Client: A phenylalanine on one loop of my target is surrounded by binder residues in the starting model. The target is a coenzyme Q-binding protein COQ10 START domain-containing protein from unclassified Bdellovibrionales, and the design is a 64-residue minibinder.

Target sequence: MPKVERTEIFDVDIDSFYKVITDYEAYPSFVDGVSEIVVVKKTKTKAEVEFIINLIKKFSYSLDIKQKEGTGISWTLIKGDIFKKNTGGWILKDMKEKGTKVTYHLEVEFKGFAPQVVVNKLVANNLPAMMKAYYKKAKALKKVNDV

Starting binder: DNYKYFIPLPKPGGLFQPLVLEAPKGTPPEEIIKKIEEIIEKFKDNPKAKELIELFLKEYKKAQ

Co-folded model of the target and the binder:
Amino acid sequence: MPKVERTEIFDVDIDSFYKVITDYEAYPSFVDGVSEIVVVKKTKTKAEVEFIINLIKKFSYSLDIKQKEGTGISWTLIKGDIFKKNTGGWILKDMKEKGTKVTYHLEVEFKGFAPQVVVNKLVANNLPAMMKAYYKKAKALKKVNDV
Amino acid sequence: DNYKYFIPLPKPGGLFQPLVLEAPKGTPPEEIIKKIEEIIEKFKDNPKAKELIELFLKEYKKAQ
């Protein structure tokens, strides 16, 4: 019920998109609002990543990330300054000539007063631009590698 | 002992950008409403932000 989800088909190969969503240390360069990333642990199938976000005030939260090699990631909240819940993921499907079908889903709950209908509307309104930023990064990687 | 109000702000490129309003527990609702209305005025030139903050205010009033 409090979950928000969006699916796009992007003209980029699945491997490039997967590389972008799992390259956590690059996030500050293209994900607006992420000021720092600390990768505490990363294996082929797992990551523990601390996100430092710089809005009006700096906040941090840490996610336990499961990586499904080449096809997606999912996460849950370990701890955070402002979140009571942060669960989500990227699901990728190779559409061959049509590109990659990319689904993002997110469920967040804040500490304190934050009506869920407002939170969900914020997330839904921001998803197209957020997903496009990852697409642009992935497209740029493919263009460099193919030249 | 403060209570936190997470007022959502839209952000291009897509992470959450909550504005955190803090007030002492027991602050009268009319004072909180006034603070939110002041925030709405600051975002009058950003219709998407204004709409979200107005929805926040509506939900706050319903919860009172």

Consultant: That is the target's Phe113. The binder's first strand forms backbone hydrogen bonds with it, while binder residues Tyr3, Tyr5, Phe56, Tyr60 and Ala63 gather around it. The binder's second strand lies by target Leu55 and Ile56, and its second helix meets the target helix bearing Val118 and Leu122. Every structure and verdict here comes from computation, not from measured binding.

Client: What does Y5V do to the binder?

Consultant: Predicted affinity is essentially unchanged. Tyr5, on the first strand, rests against target Phe113, whereas valine only grazes it, so that contact seems dispensable. The starting design remains the parent sequence, the best so far, against which a variant is judged.

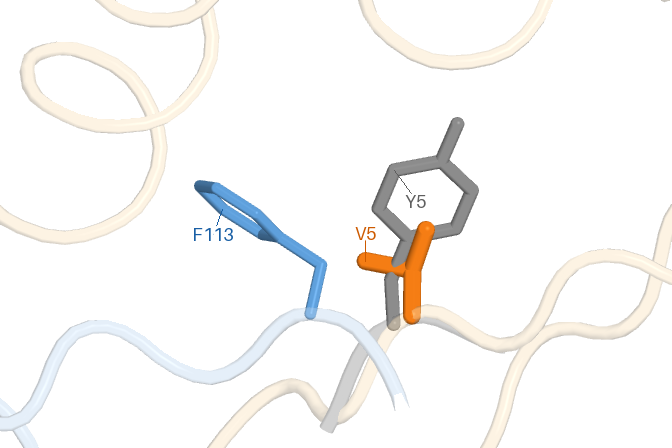
Y5V beside target Phe113, with the old side chain gray, the new one orange and the target's residues blue. The close-ups each come from a single predicted structure, whose polar contacts are dashed; the text counts only contacts that most of the models share.

Client: And E51D, in the second helix?

Consultant: The predicted effect is neutral, and Glu51 stays. Its salt bridge to target Lys121 disappears with the shorter aspartate, which finds no lasting partner on the target. That ion pair apparently contributes little.

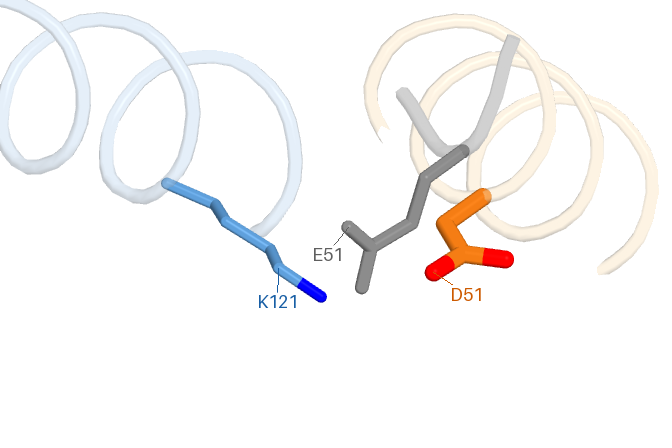
E51D shown with target Lys121.

Client: What about reversing a charge with K4D?

Consultant: That brings a predicted gain, and Asp4 enters the parent sequence. Either residue at this first-strand position makes the same backbone hydrogen bond with target Phe113, and binder Phe6 loses a contact with target Gly112, so the contacts do not explain the gain. Longer-range electrostatics might, since the target has several lysines around the site.

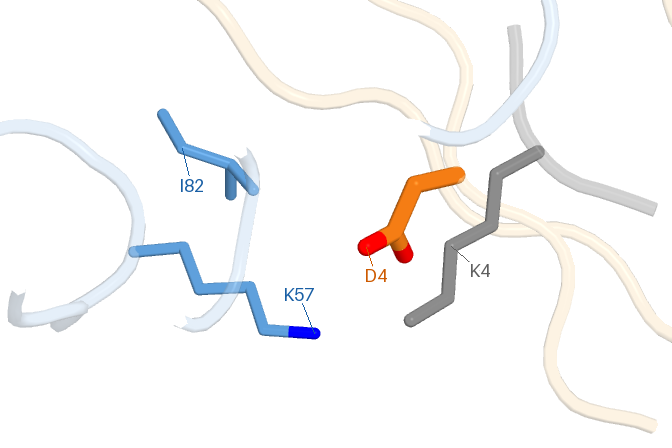
K4D shown with target Lys57 and Ile82.

Client: How does P18L fare, on the second strand?

Consultant: Predicted affinity decreases, so proline stays. In the parent sequence, Pro18 touches target Ile82; leucine meets target Leu55 and Phe110 instead, and binder Gln17 loses its own contact with Leu55. Proline's restricted backbone may help set the path of this strand.

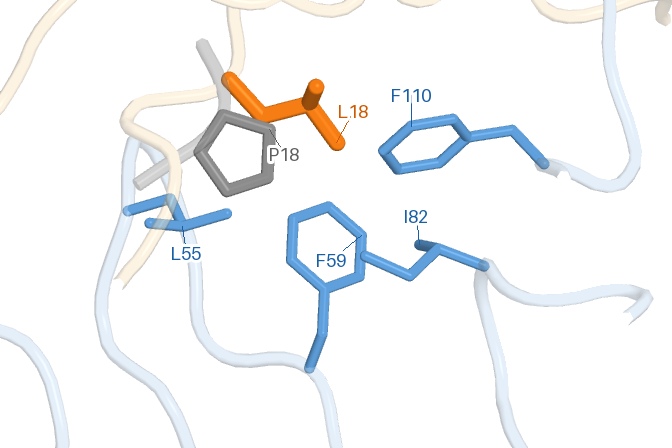
P18L among target Leu55, Phe59, Ile82 and Phe110.

Client: What happens when L15G removes a side chain from that strand?

Consultant: It is predicted to stabilize the complex, and Gly15 is carried forward. Leu15 only brushes target Asp32, Tyr104, Leu106 and Met130. With glycine, which lightly touches target Asn125 and Asn126, the binder shifts position. Its Phe16 leaves target Val123, settles against Asn125 and makes a backbone hydrogen bond to Asn126. Glycine's small size or backbone freedom probably lets its neighbor sit this way.

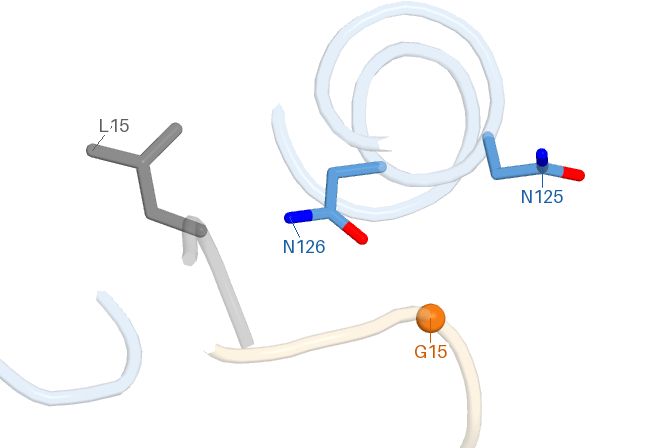
L15G near target Asn125 and Asn126, with the old binder laid onto the new pose.

Client: And G15P/F16H/L55K together?

Consultant: The predicted loss is large, and the variant is dropped. The binder shifts again, bringing Pro15 against target Val123, Leu127 and Met130. His16 meets target Phe83, in place of the contacts Phe16 makes with Leu122, Asn125 and Asn126. In the binder's helix, Lys55 keeps target Val117 and Val118 but loses Lys121, and elsewhere the salt bridge from binder Lys11 to target Asp32 breaks. No single substitution can be blamed.

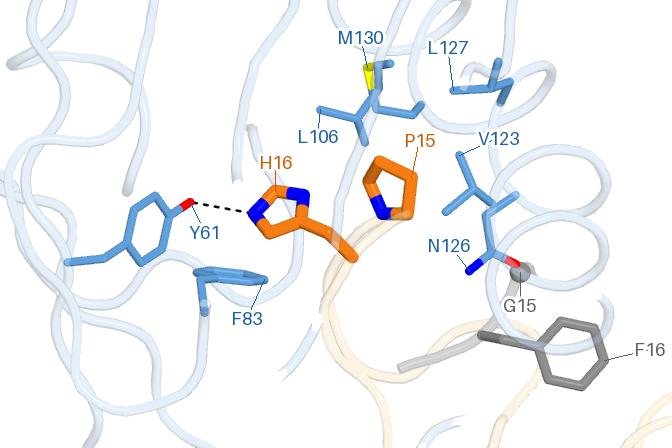
F16H and G15P with target residues including Phe83, Val123, Leu127 and Met130, the old binder laid onto the new pose.

Client: What does K11L do on the first strand?

Consultant: It is expected to reduce affinity, so Lys11 remains. Leucine touches target Asp32 and Leu55 but cannot form lysine's salt bridge with the aspartate. Binder Phe16 also lets go of target Asn125 and Asn126. A positive charge seems to suit this acidic spot better than a hydrocarbon does.

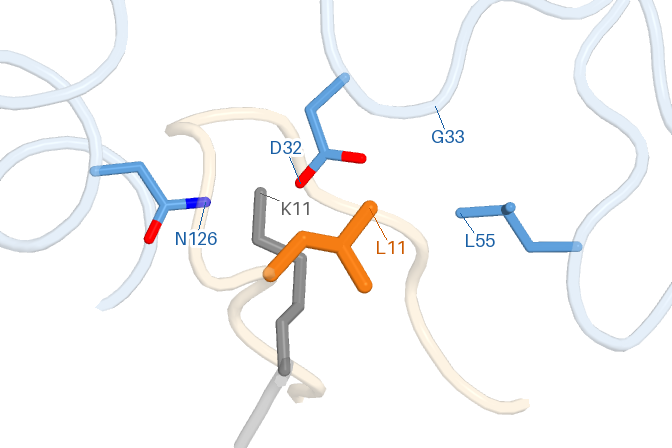
K11L with target Asp32, Gly33, Leu55 and Asn126.

Client: How about Y5V/P18L/V20E?

Consultant: Predicted affinity decreases sharply, and none is kept. Val5 still touches target Phe113, and Leu18 reaches Leu122 as well as Phe110. On the second strand, Glu20 turns valine's contact with target Lys57 into a salt bridge and touches Ile56, which binder Gln17 loses. P18L is unfavorable alone in an earlier parent sequence and may contribute here. Evidently a new salt bridge does not guarantee a better design.

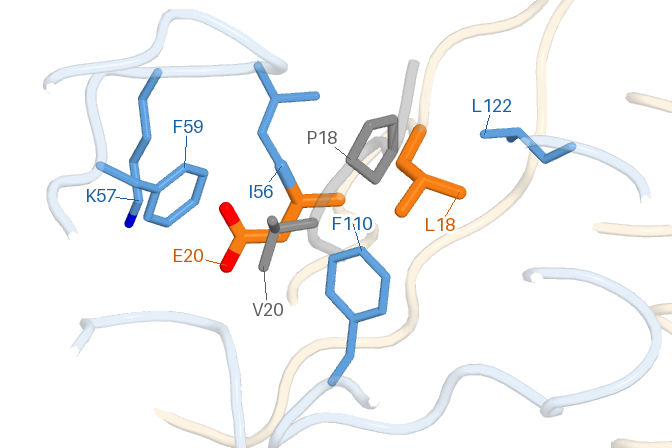
P18L and V20E with target Ile56, Lys57, Phe59, Phe110 and Leu122.

Client: What comes of D4K/L52F/L55F?

Consultant: The set is predicted to destabilize the complex greatly, so the parent sequence stands. In the binder's helix, Phe52 trades target Val118 for Leu122, while Phe55 has the same partners as leucine. Binder Phe16 loses target Asn125 and Asn126. The rings may be too bulky between the helices, but Lys4, despite keeping its backbone bond, also undoes a favorable substitution, so the causes are entangled.

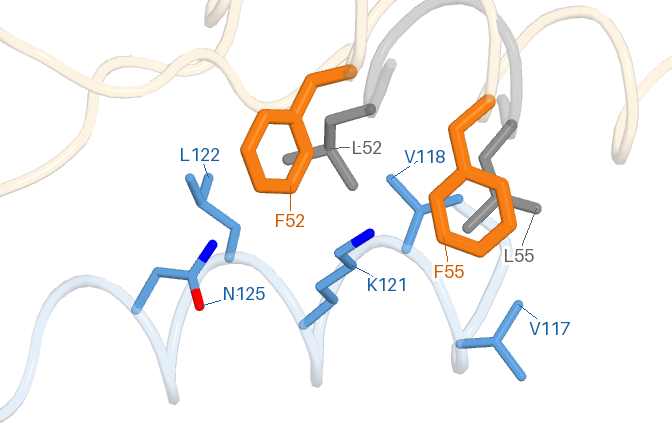
L55F and L52F with target Val117, Val118, Lys121, Leu122 and Asn125.

Client: And P18A by itself?

Consultant: The predicted effect is strongly negative. Pro18 now rests on target Phe110, while alanine merely skims target Leu55 and Ile56, and binder Phe16 loses its hydrogen bond to Asn126. With both a smaller and a larger replacement faring poorly, proline's ring shape or rigidity probably matters, and it stays.

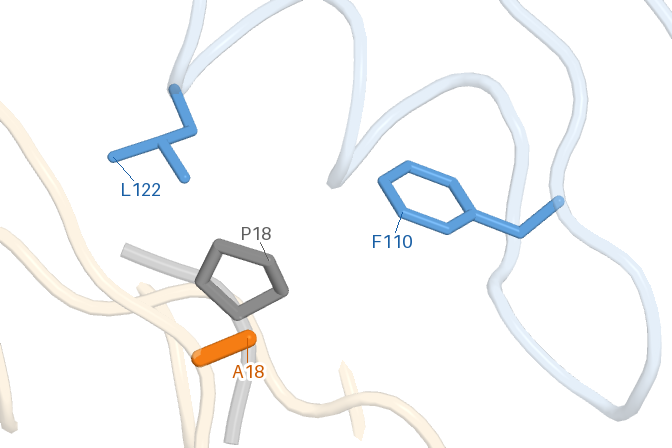
P18A shown with target Phe110 and Leu122.

Client: What about F16V/L52V/E59D?

Consultant: It gives a large predicted loss and is set aside. In the parent sequence, Phe16 lies against target Leu122 and Asn125, Leu52 against Val118 and Lys121, and Glu59 against Pro115 and Val117. Shortening all three may remove too much packing, but the variant cannot be placed reliably on the target, so its contacts are unknown.

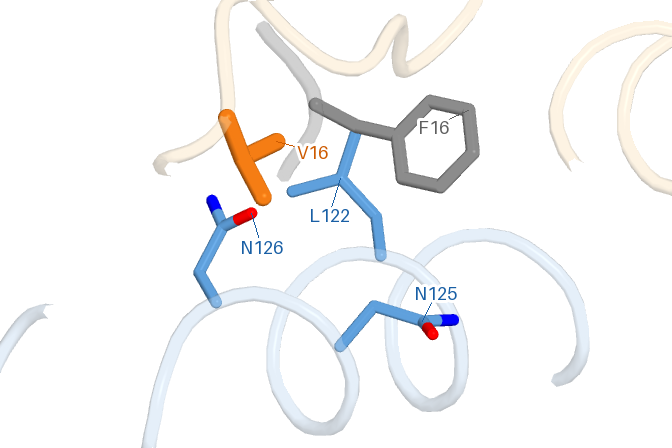
F16V with target Leu122, Asn125 and Asn126, the variant laid onto the earlier design's pose.

Client: What does L52K do alone?

Consultant: It is expected to reduce affinity severely, and Leu52 is retained. Again no dependable binding arrangement emerges. Leucine sits against target Val118 and Lys121, so lysine would presumably put a charge against a nonpolar side chain and beside another positive charge.

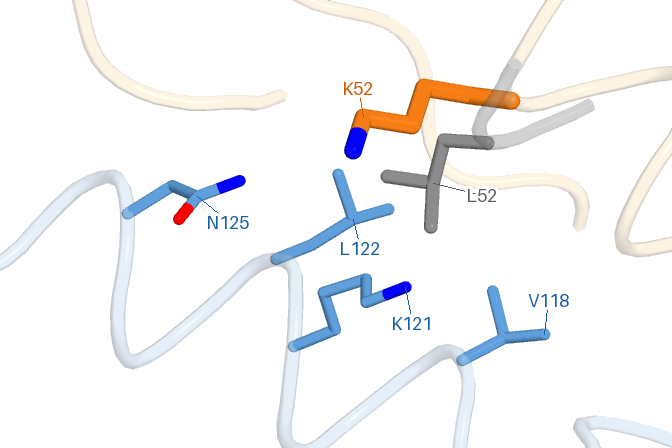
L52K with target Val118, Lys121, Leu122 and Asn125.

Client: And F6P, on the first strand?

Consultant: Predicted affinity decreases, and proline is not adopted. Phe6 contacts target Ile82, Phe110, Lys111 and Ala114 and bonds to the backbone of Phe113. Proline touches Phe110, Phe113 and Ala114, but the hydrogen bond is gone, consistent with its lack of an amide hydrogen. That and its shorter reach are the likely costs.

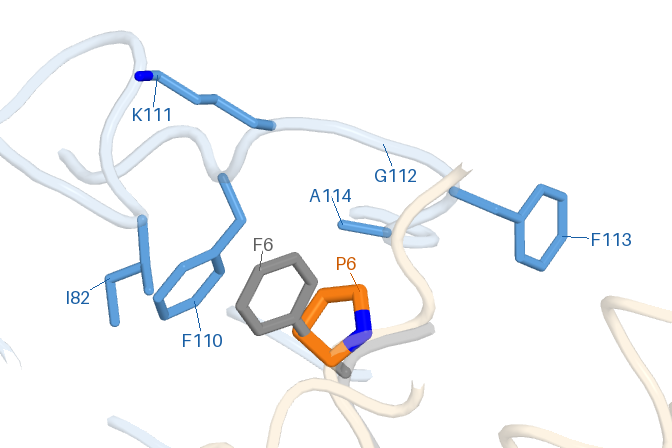
F6P with target Ile82 and the stretch from Phe110 to Ala114.

Client: How does F6M/L9Y/E59Y fare?

Consultant: Predicted affinity increases greatly, and all three join the parent sequence. Met6 keeps the backbone bond and the contacts with target Phe110 and Ala114, while exchanging Ile82 and Lys111 for Val119 and Leu122. Its flexible chain may fit that nonpolar patch better. Tyr9, on the first strand, touches target Ile56 just as leucine does, and Tyr59 covers Pro115 and Val117 as glutamate does, though with an uncharged ring. Binder Pro18 also gains target Phe59. The credit belongs to the set as a whole.

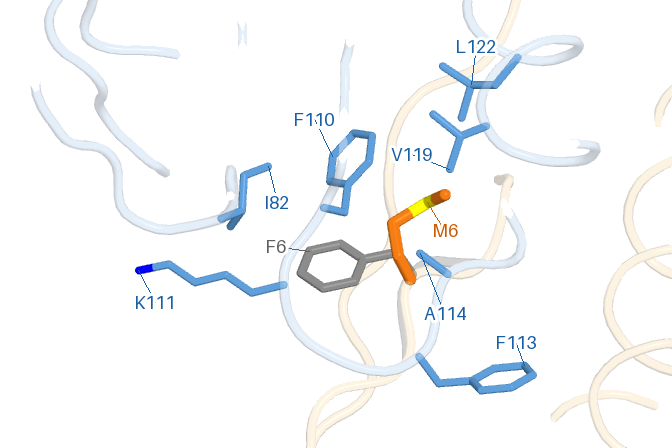
F6M among target residues including Phe110, Phe113, Ala114, Val119 and Leu122.

Client: What about D4N/M6K/P18F?

Consultant: A large predicted loss rules it out. Asn4 preserves the backbone bond but removes a negative charge. Lys6 adds a hydrogen bond to the backbone of target Lys111 but leaves Ala114, Val119 and Leu122. Phe18 takes up the last two, giving up target Phe59 and Ile82, and binder Gln17 loses its hydrogen bond to Ile56. A charge in a nonpolar patch and a disturbed second strand are both plausible causes.

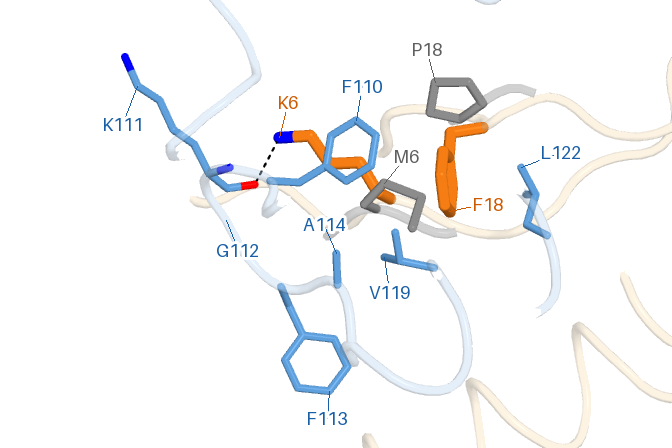
M6K and P18F with target Phe110 through Ala114, Val119 and Leu122.

Client: And Y59T, in the second helix?

Consultant: It is predicted to destabilize the complex markedly, so Tyr59 stays. Tyrosine spans target Pro115 and Val117, whereas threonine reaches only the proline. Further away, binder Met6 loses target Val119 and Leu122. Glutamate also spans both residues, which suggests that reach matters here, but this variant does not show how much E59Y contributes to the earlier gain.

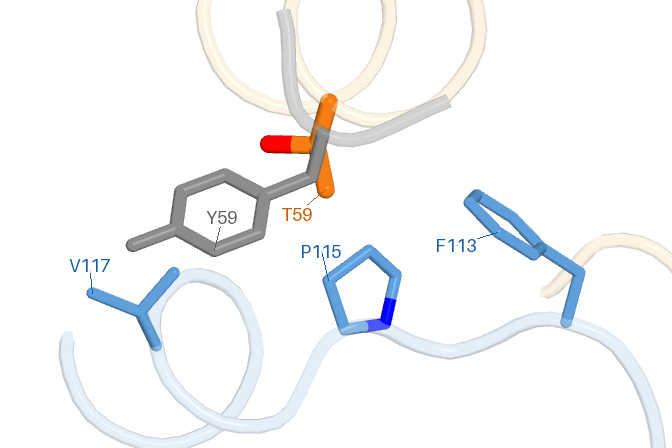
Y59T with target Phe113, Pro115 and Val117.

Client: What does Y3E/F16E/Y60I do?

Consultant: The predicted effect is heavily negative, and the variant is discarded. It has no trustworthy modelled placement on the target. Three binder rings go at once: Tyr3 and Tyr60 from around target Phe113, and Phe16 from Leu122 and Asn125. Lost aromatic packing and two added charges could each be responsible.

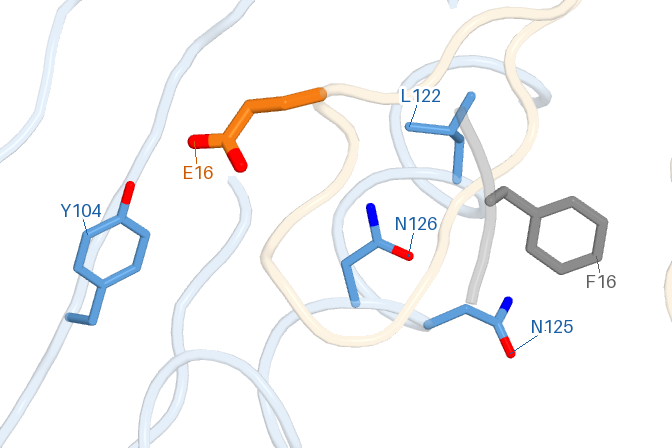
F16E with target Tyr104, Leu122, Asn125 and Asn126, the variant laid onto the earlier design's pose.

Client: Which design is best overall?

Consultant: The one carrying K4D/F6M/L9Y/L15G/E59Y, with a large predicted gain over the start and a confidently modelled interface.

Final binder: DNYDYMIPYPKPGGGFQPLVLEAPKGTPPEEIIKKIEEIIEKFKDNPKAKELIELFLKYYKKAQ

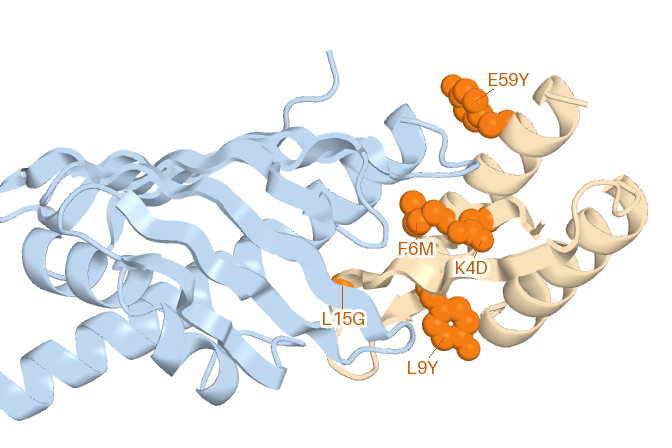
The final complex, with the target pale blue, the binder pale orange and side chains that differ from the start as orange spheres.

Client: So what does this target want from a binder?

Consultant: The predictions favor a strand whose positions 4 and 6 hydrogen-bond to the backbone of target Phe113, with binder aromatics such as Tyr3, Phe56 and Tyr60 around that residue. They prefer aspartate to lysine at 4, and favor a flexible, nonpolar Met6 in combination with Tyr9 and Tyr59. Binder Lys11 supplies a positive partner for target Asp32. On the second strand, they favor Gly15, Phe16 against the target helix, and Pro18 on target Phe110. The binder's helix does best with leucines at 52 and 55 over target Val118, and a side chain at 59 that spans Pro115 and Val117.

Binder positions 5 and 51 tolerate the substitutions tried singly. The predictions argue against proline at 6, leucine at 11, replacing Pro18, lysine at 52 and a short side chain like threonine at 59. They also caution against judging a substitution by its new contacts alone, since these often come with losses elsewhere in the interface.